User: How can an antibody grip a site where cysteines and tiny side chains sit beside a helix of mixed charge? The target is copper-exporting P-type ATPase A from Clostridia, possibly a single domain of it.

Target: METVAFNVPTLSCGACSDKIQENVKGIKGVTNSSVDLKSQQLKVEYNPSDISPEEIKNHISKMGYEVL

Starting antibody Fv: VH: QVQLLESGGKLVKPGGSLRLSCAASGFTISSYNMIWIRQAPGKGLEWISYINHVTGYAIYADSLMGRFTISRDNAKNSLYLQMNSLRTEDTAVYYCARATFIYNEGYKDVPVLEHWGQGTLVTVSS VL: DIVMTQSPLSLPVTPGEPASISCRSSQSLVTRRGLNFLEWYLQKPGQSPQLLIYLASNRASGVPDRFSGSGSGTDFTLKISRVEAEDAGVYYCMQDWQMPRTFGGGTKVEIK

Model: Small residues leave backbone exposed and call for close packing, while charged ones need polar partners to replace the water they lose. Every structure and outcome here is predicted by a model, and none is measured. Numbering runs sequentially along each chain.

User: What happens with heavy-chain T55N+Y57K and light-chain T31F?

Model: Heavy-chain T55 touches target P9 and hydrogen-bonds to E66, while heavy-chain Y57 lies against target Y65 and E66. Light-chain T31 hydrogen-bonds to target D18. Predicted affinity is far lower, so the start remains the running best. No reliable pose emerges, but losing a ring and two hydroxyl partners may loosen both chains' grip.

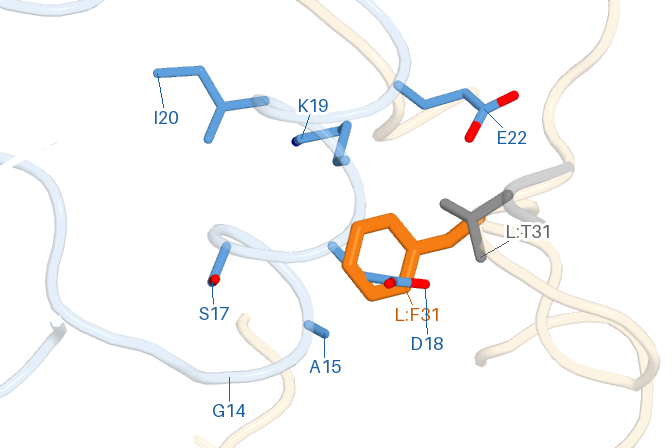
Light-chain T31F, overlaid on the earlier pose near target D18 and E22, with the old side chain gray, the new orange and the target blue. These views use one predicted model apiece and draw its polar contacts as dashes; the discussion ignores those that don't recur across predictions.

User: What about heavy-chain F101I+D109W with light-chain W97H?

Model: Both heavy-chain residues touch target C13, and the light-chain tryptophan spans target K19, E22 and N23. This trial is predicted to diminish binding greatly. The complex is too uncertain to read, though histidine probably covers less of the helix than tryptophan.

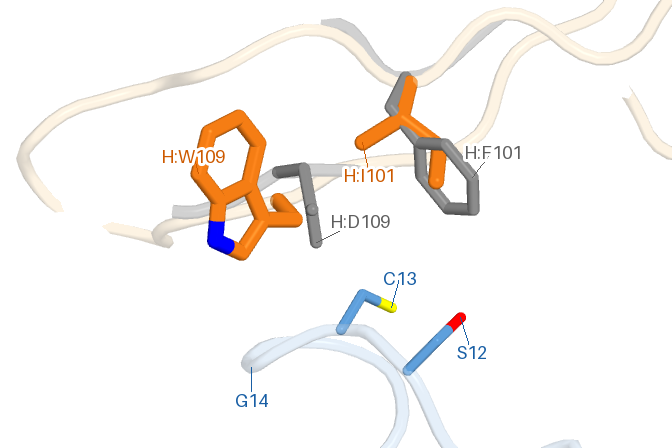
Heavy-chain D109W+F101I, overlaid on the earlier pose beside target S12, C13 and G14.

User: And heavy-chain Y57A+F101H with light-chain R32I?

Model: The heavy-chain tyrosine covers target Y65 and E66, and the phenylalanine meets C13. Light-chain R32 forms a salt bridge and a backbone hydrogen bond with target E22. Predicted affinity is lower. With no dependable pose, lost ring packing and charge pairing are only plausible causes.

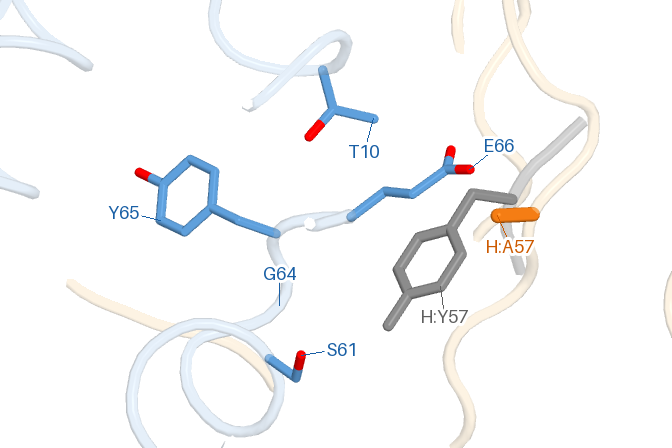
Heavy-chain Y57A, overlaid on the earlier pose near target Y65 and E66.

User: How does heavy-chain D109V fare with light-chain T31K+R32T?

Model: The aspartate touches target C13, while the threonine and arginine bond to target D18 and E22, respectively. Predicted affinity is much lower, and the binding geometry is unresolved. The added lysine may be unable to replace the original pairings with those acids.

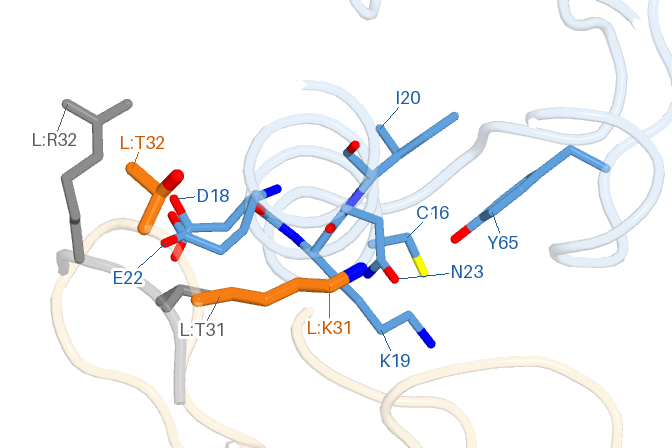
Light-chain T31K+R32T, overlaid on the earlier pose near target D18 and E22.

User: What do heavy-chain D109F+P111E and light-chain R33K do?

Model: Heavy-chain D109 and P111 touch target C13 and C16, respectively, and light-chain R33 forms a salt bridge with target D18. The combination is predicted to boost binding and becomes the running best.

Heavy-chain F109 rests against target A15, their backbones joined by a hydrogen bond, and heavy-chain V110 also reaches A15. Heavy-chain E111 makes no lasting contact, while light-chain K33 keeps the salt bridge. The loop likely fits better around the small alanine, though no single mutation can take the credit.

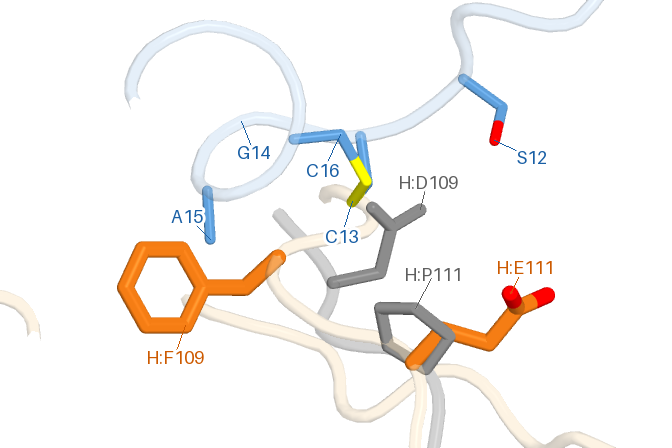
Heavy-chain D109F+P111E beside target C13, A15 and C16.

User: From there, what about heavy-chain T55S+Y57F+I59R?

Model: The threonine contacts target P9 and E66, the tyrosine Y65 and E66, and the isoleucine G64. Predicted affinity is lower. Serine keeps the hydrogen bond to target E66 and phenylalanine keeps the ring contacts, but packing against target P9 disappears and arginine only grazes target S61, K62 and G64. The branched side chains probably fit more snugly.

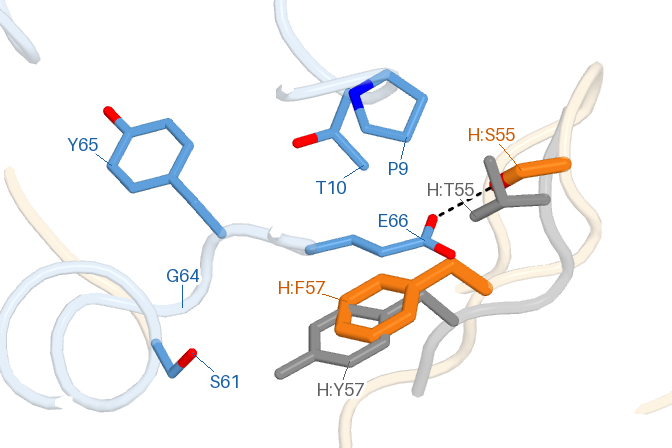
Heavy-chain Y57F+T55S near target P9, Y65 and E66.

User: What follows from heavy-chain Y57K+F101Q with light-chain R32H?

Model: The heavy-chain rings meet target Y65, E66 and C13, and the light-chain arginine lies along target E22 and K25. These mutations are predicted to diminish binding sharply. No trustworthy pose results, but flexible polar chains may be poor substitutes for flat rings.

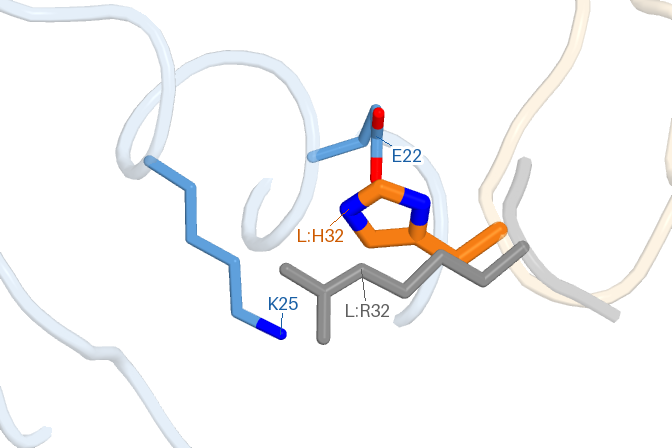
Light-chain R32H beside target E22 and K25.

User: And heavy-chain F109S with light-chain T31S+L35V?

Model: Heavy-chain F109 sits against target A15. Light-chain T31 touches target D18 and E22, and light-chain L35 touches A15 and D18. Predicted affinity is far lower. The new contacts are uncertain, but all three side chains shrink, which could leave gaps along the helix.

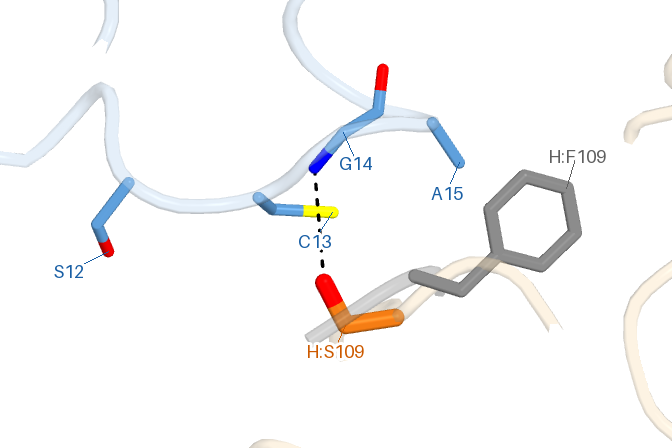
Heavy-chain F109S near target C13, G14 and A15.

User: What if it is heavy-chain F109D with light-chain T31S+L35I?

Model: The same three residues cover target A15, D18 and E22. Predicted affinity is again much lower. Aspartate loses the backbone bond to target A15, serine loses E22, and isoleucine loses D18. Elsewhere, heavy-chain contacts with target P9, T10 and Y65 vanish, despite new interactions with target S61 and N23. This suggests a shift across the interface.

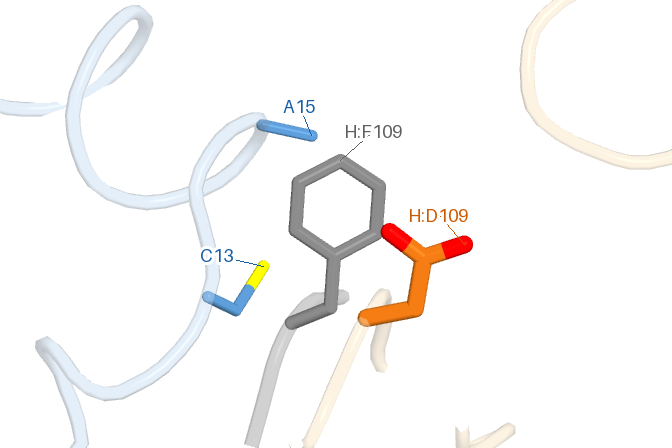
Heavy-chain F109D near target C13 and A15, with the old binder overlaid on the new pose.

User: How about heavy-chain Y57I with light-chain L35G+F37R?

Model: The tyrosine covers target Y65 and E66. Both light-chain residues touch target A15, with leucine also reaching D18 and phenylalanine K19. The trial is predicted to diminish binding severely and yields no clear pose. Glycine may leave a hollow, and arginine could repel target K19.

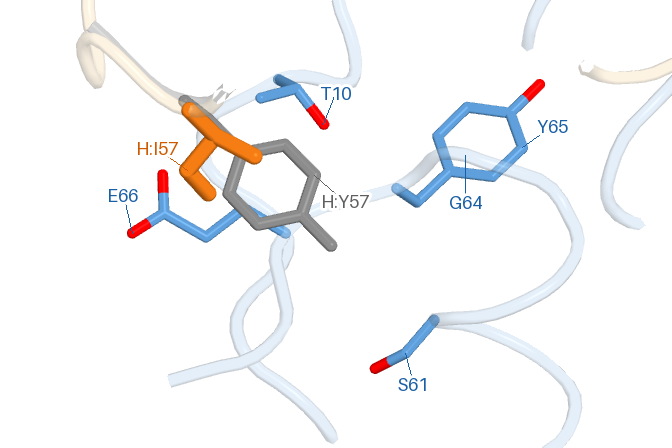
Heavy-chain Y57I, overlaid on the earlier pose near target G64, Y65 and E66.

User: What does heavy-chain I102G+F109D+E114D do?

Model: Of these, only the phenylalanine steadily contacts the target, at A15. Predicted affinity is far lower. Heavy-chain D109 still touches that alanine but lacks the backbone bond. Heavy-chain F101 and K108 lose target C13, and K108 also loses its backbone bond to target G14. Removing the ring and adding a flexible glycine may unsettle the loop.

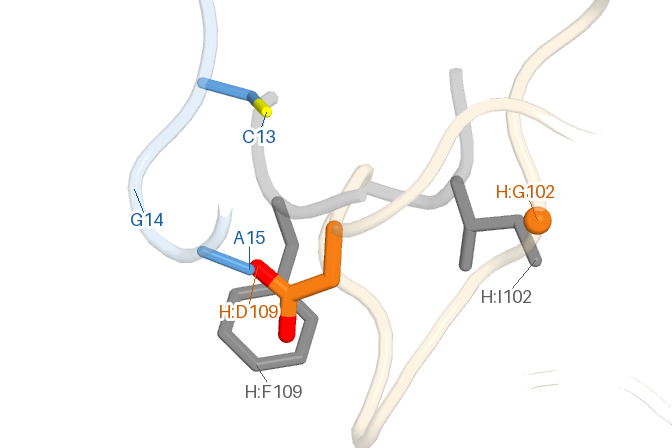
Heavy-chain F109D+I102G with target C13, G14 and A15.

User: And heavy-chain F109S+E111P with light-chain T31S?

Model: The phenylalanine holds target A15, the glutamate has no steady partner, and the threonine touches target D18 and E22. Predicted affinity is much lower, with no reliable placement. Restoring the original proline apparently cannot offset the two smaller side chains.

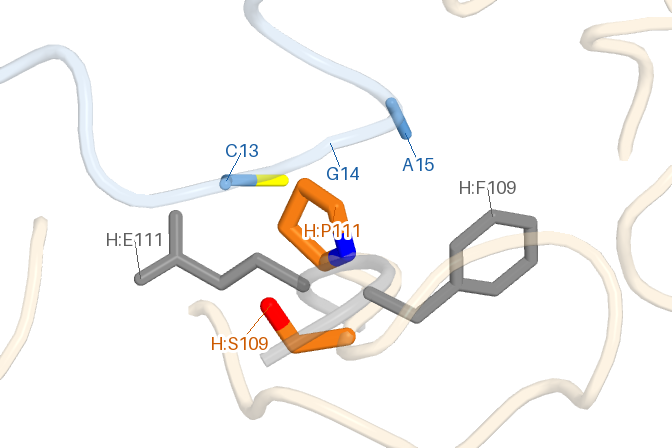
Heavy-chain F109S+E111P near target C13, G14 and A15.

User: What about heavy-chain A58T+E114D with light-chain R101K?

Model: Neither heavy-chain residue steadily touches the target, while light-chain R101 sits near the similarly charged target K19. Predicted affinity is higher, and all three mutations carry forward in the running best.

None of the new residues makes a lasting target contact, but the close pairing of positive charges is gone, and heavy-chain F109 now also touches target G14. Reduced repulsion or a better seated loop could contribute; the contacts do not settle it.

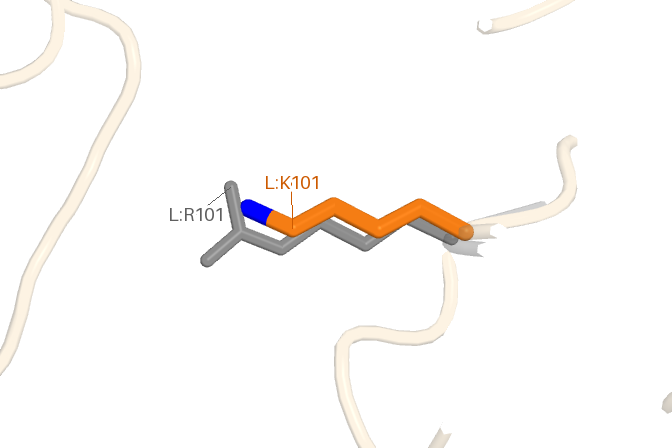
Light-chain R101K, with no target residue close enough to draw.

User: How do heavy-chain T55L+F101Y and light-chain Q98N fare?

Model: The threonine touches target P9 and hydrogen-bonds to E66, the phenylalanine meets target C13, and the glutamine hydrogen-bonds to target N23. The set is predicted to diminish binding greatly. Leucine merely rests against target E66, and the shorter asparagine only brushes N23 and M63. Tyrosine keeps target C13 and adds a hydrogen bond to S12, apparently too little compensation.

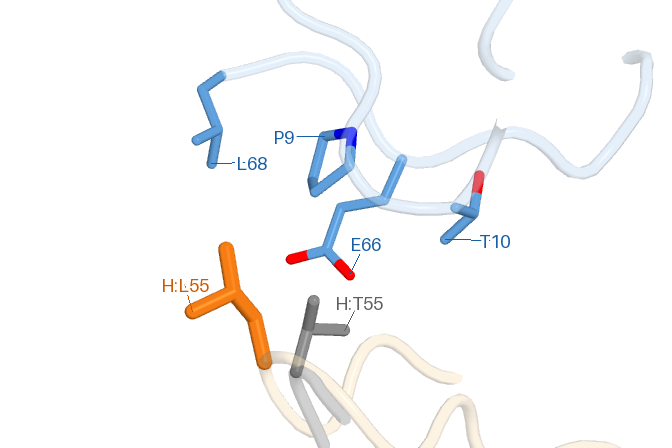
Heavy-chain T55L near target P9, T10 and E66.

User: And heavy-chain Y57G with light-chain F37L+W97D?

Model: The tyrosine lies against target Y65 and E66, and the light-chain rings cover target A15, K19, E22 and N23. Predicted affinity is far lower. No convincing pose forms, plausibly because three aromatic surfaces disappear and an acid arrives near target E22.

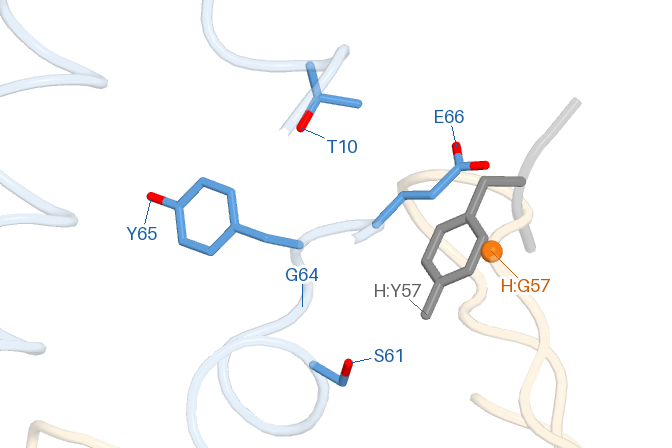
Heavy-chain Y57G near target G64, Y65 and E66.

User: What happens with heavy-chain Y57H+F109D and light-chain K33R?

Model: The tyrosine touches target Y65 and E66, the phenylalanine G14 and A15, and the lysine D18. Predicted affinity is much lower. Histidine loses target Y65, aspartate keeps only the backbone bond to A15, and light-chain M99 loses target G64. Arginine forms a salt bridge with target D18, and packing appears at target S12 and E66, but the lost contacts seem to matter more.

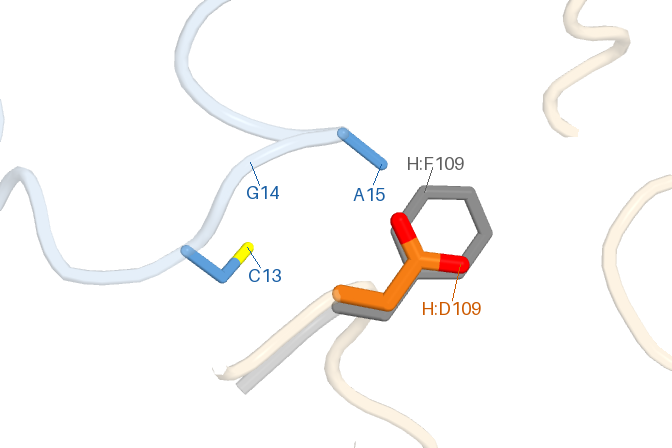
Heavy-chain F109D beside target C13, G14 and A15.

User: Which design is best overall?

Model: It carries heavy-chain A58T+D109F+P111E+E114D and light-chain R33K+R101K. Its predicted affinity is far higher than the start's, with moderate confidence in the modelled interface.

Final design: VH: QVQLLESGGKLVKPGGSLRLSCAASGFTISSYNMIWIRQAPGKGLEWISYINHVTGYTIYADSLMGRFTISRDNAKNSLYLQMNSLRTEDTAVYYCARATFIYNEGYKFVEVLDHWGQGTLVTVSS VL: DIVMTQSPLSLPVTPGEPASISCRSSQSLVTRKGLNFLEWYLQKPGQSPQLLIYLASNRASGVPDRFSGSGSGTDFTLKISRVEAEDAGVYYCMQDWQMPKTFGGGTKVEIK

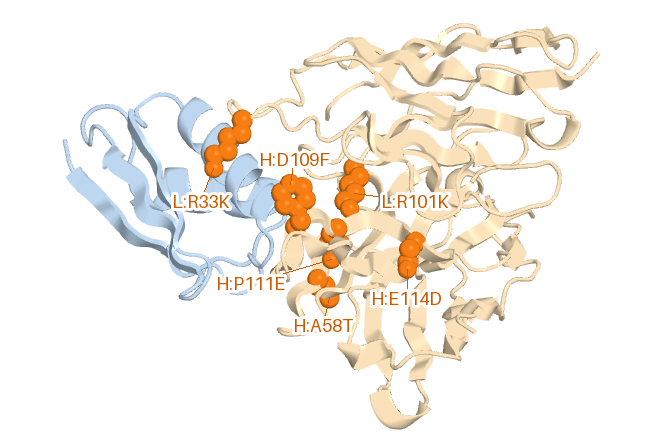
The final complex, with the target pale blue, the binder pale orange and side chains that differ from the start as orange spheres.

User: What does this target want from a binder?

Model: The predictions favor a heavy-chain loop pressed against target C13, G14 and A15, with phenylalanine at heavy-chain 101 and 109 and backbone hydrogen bonds from 108 and 109. Every trial introducing aspartate, serine, valine or tryptophan at 109 fares worse, so hydrophobicity alone may not suffice. Around target P9 and G64 to E66, they favor a small branched hydroxyl, a ring and a branched hydrocarbon: heavy-chain T55, Y57 and I59.

Along the target helix, they favor nonpolar cover from light-chain L35, F37 and W97, and hydrogen bonds from light-chain T31 and Q98. Basic light-chain R32 and K33 face target E22 and D18, while acidic light-chain D96 pairs with target K19.

They disfavor stripping away rings or trading close packing for charge, and possibly crowding target K19 with arginine. Because every trial combines mutations, each preference for a single position remains an inference.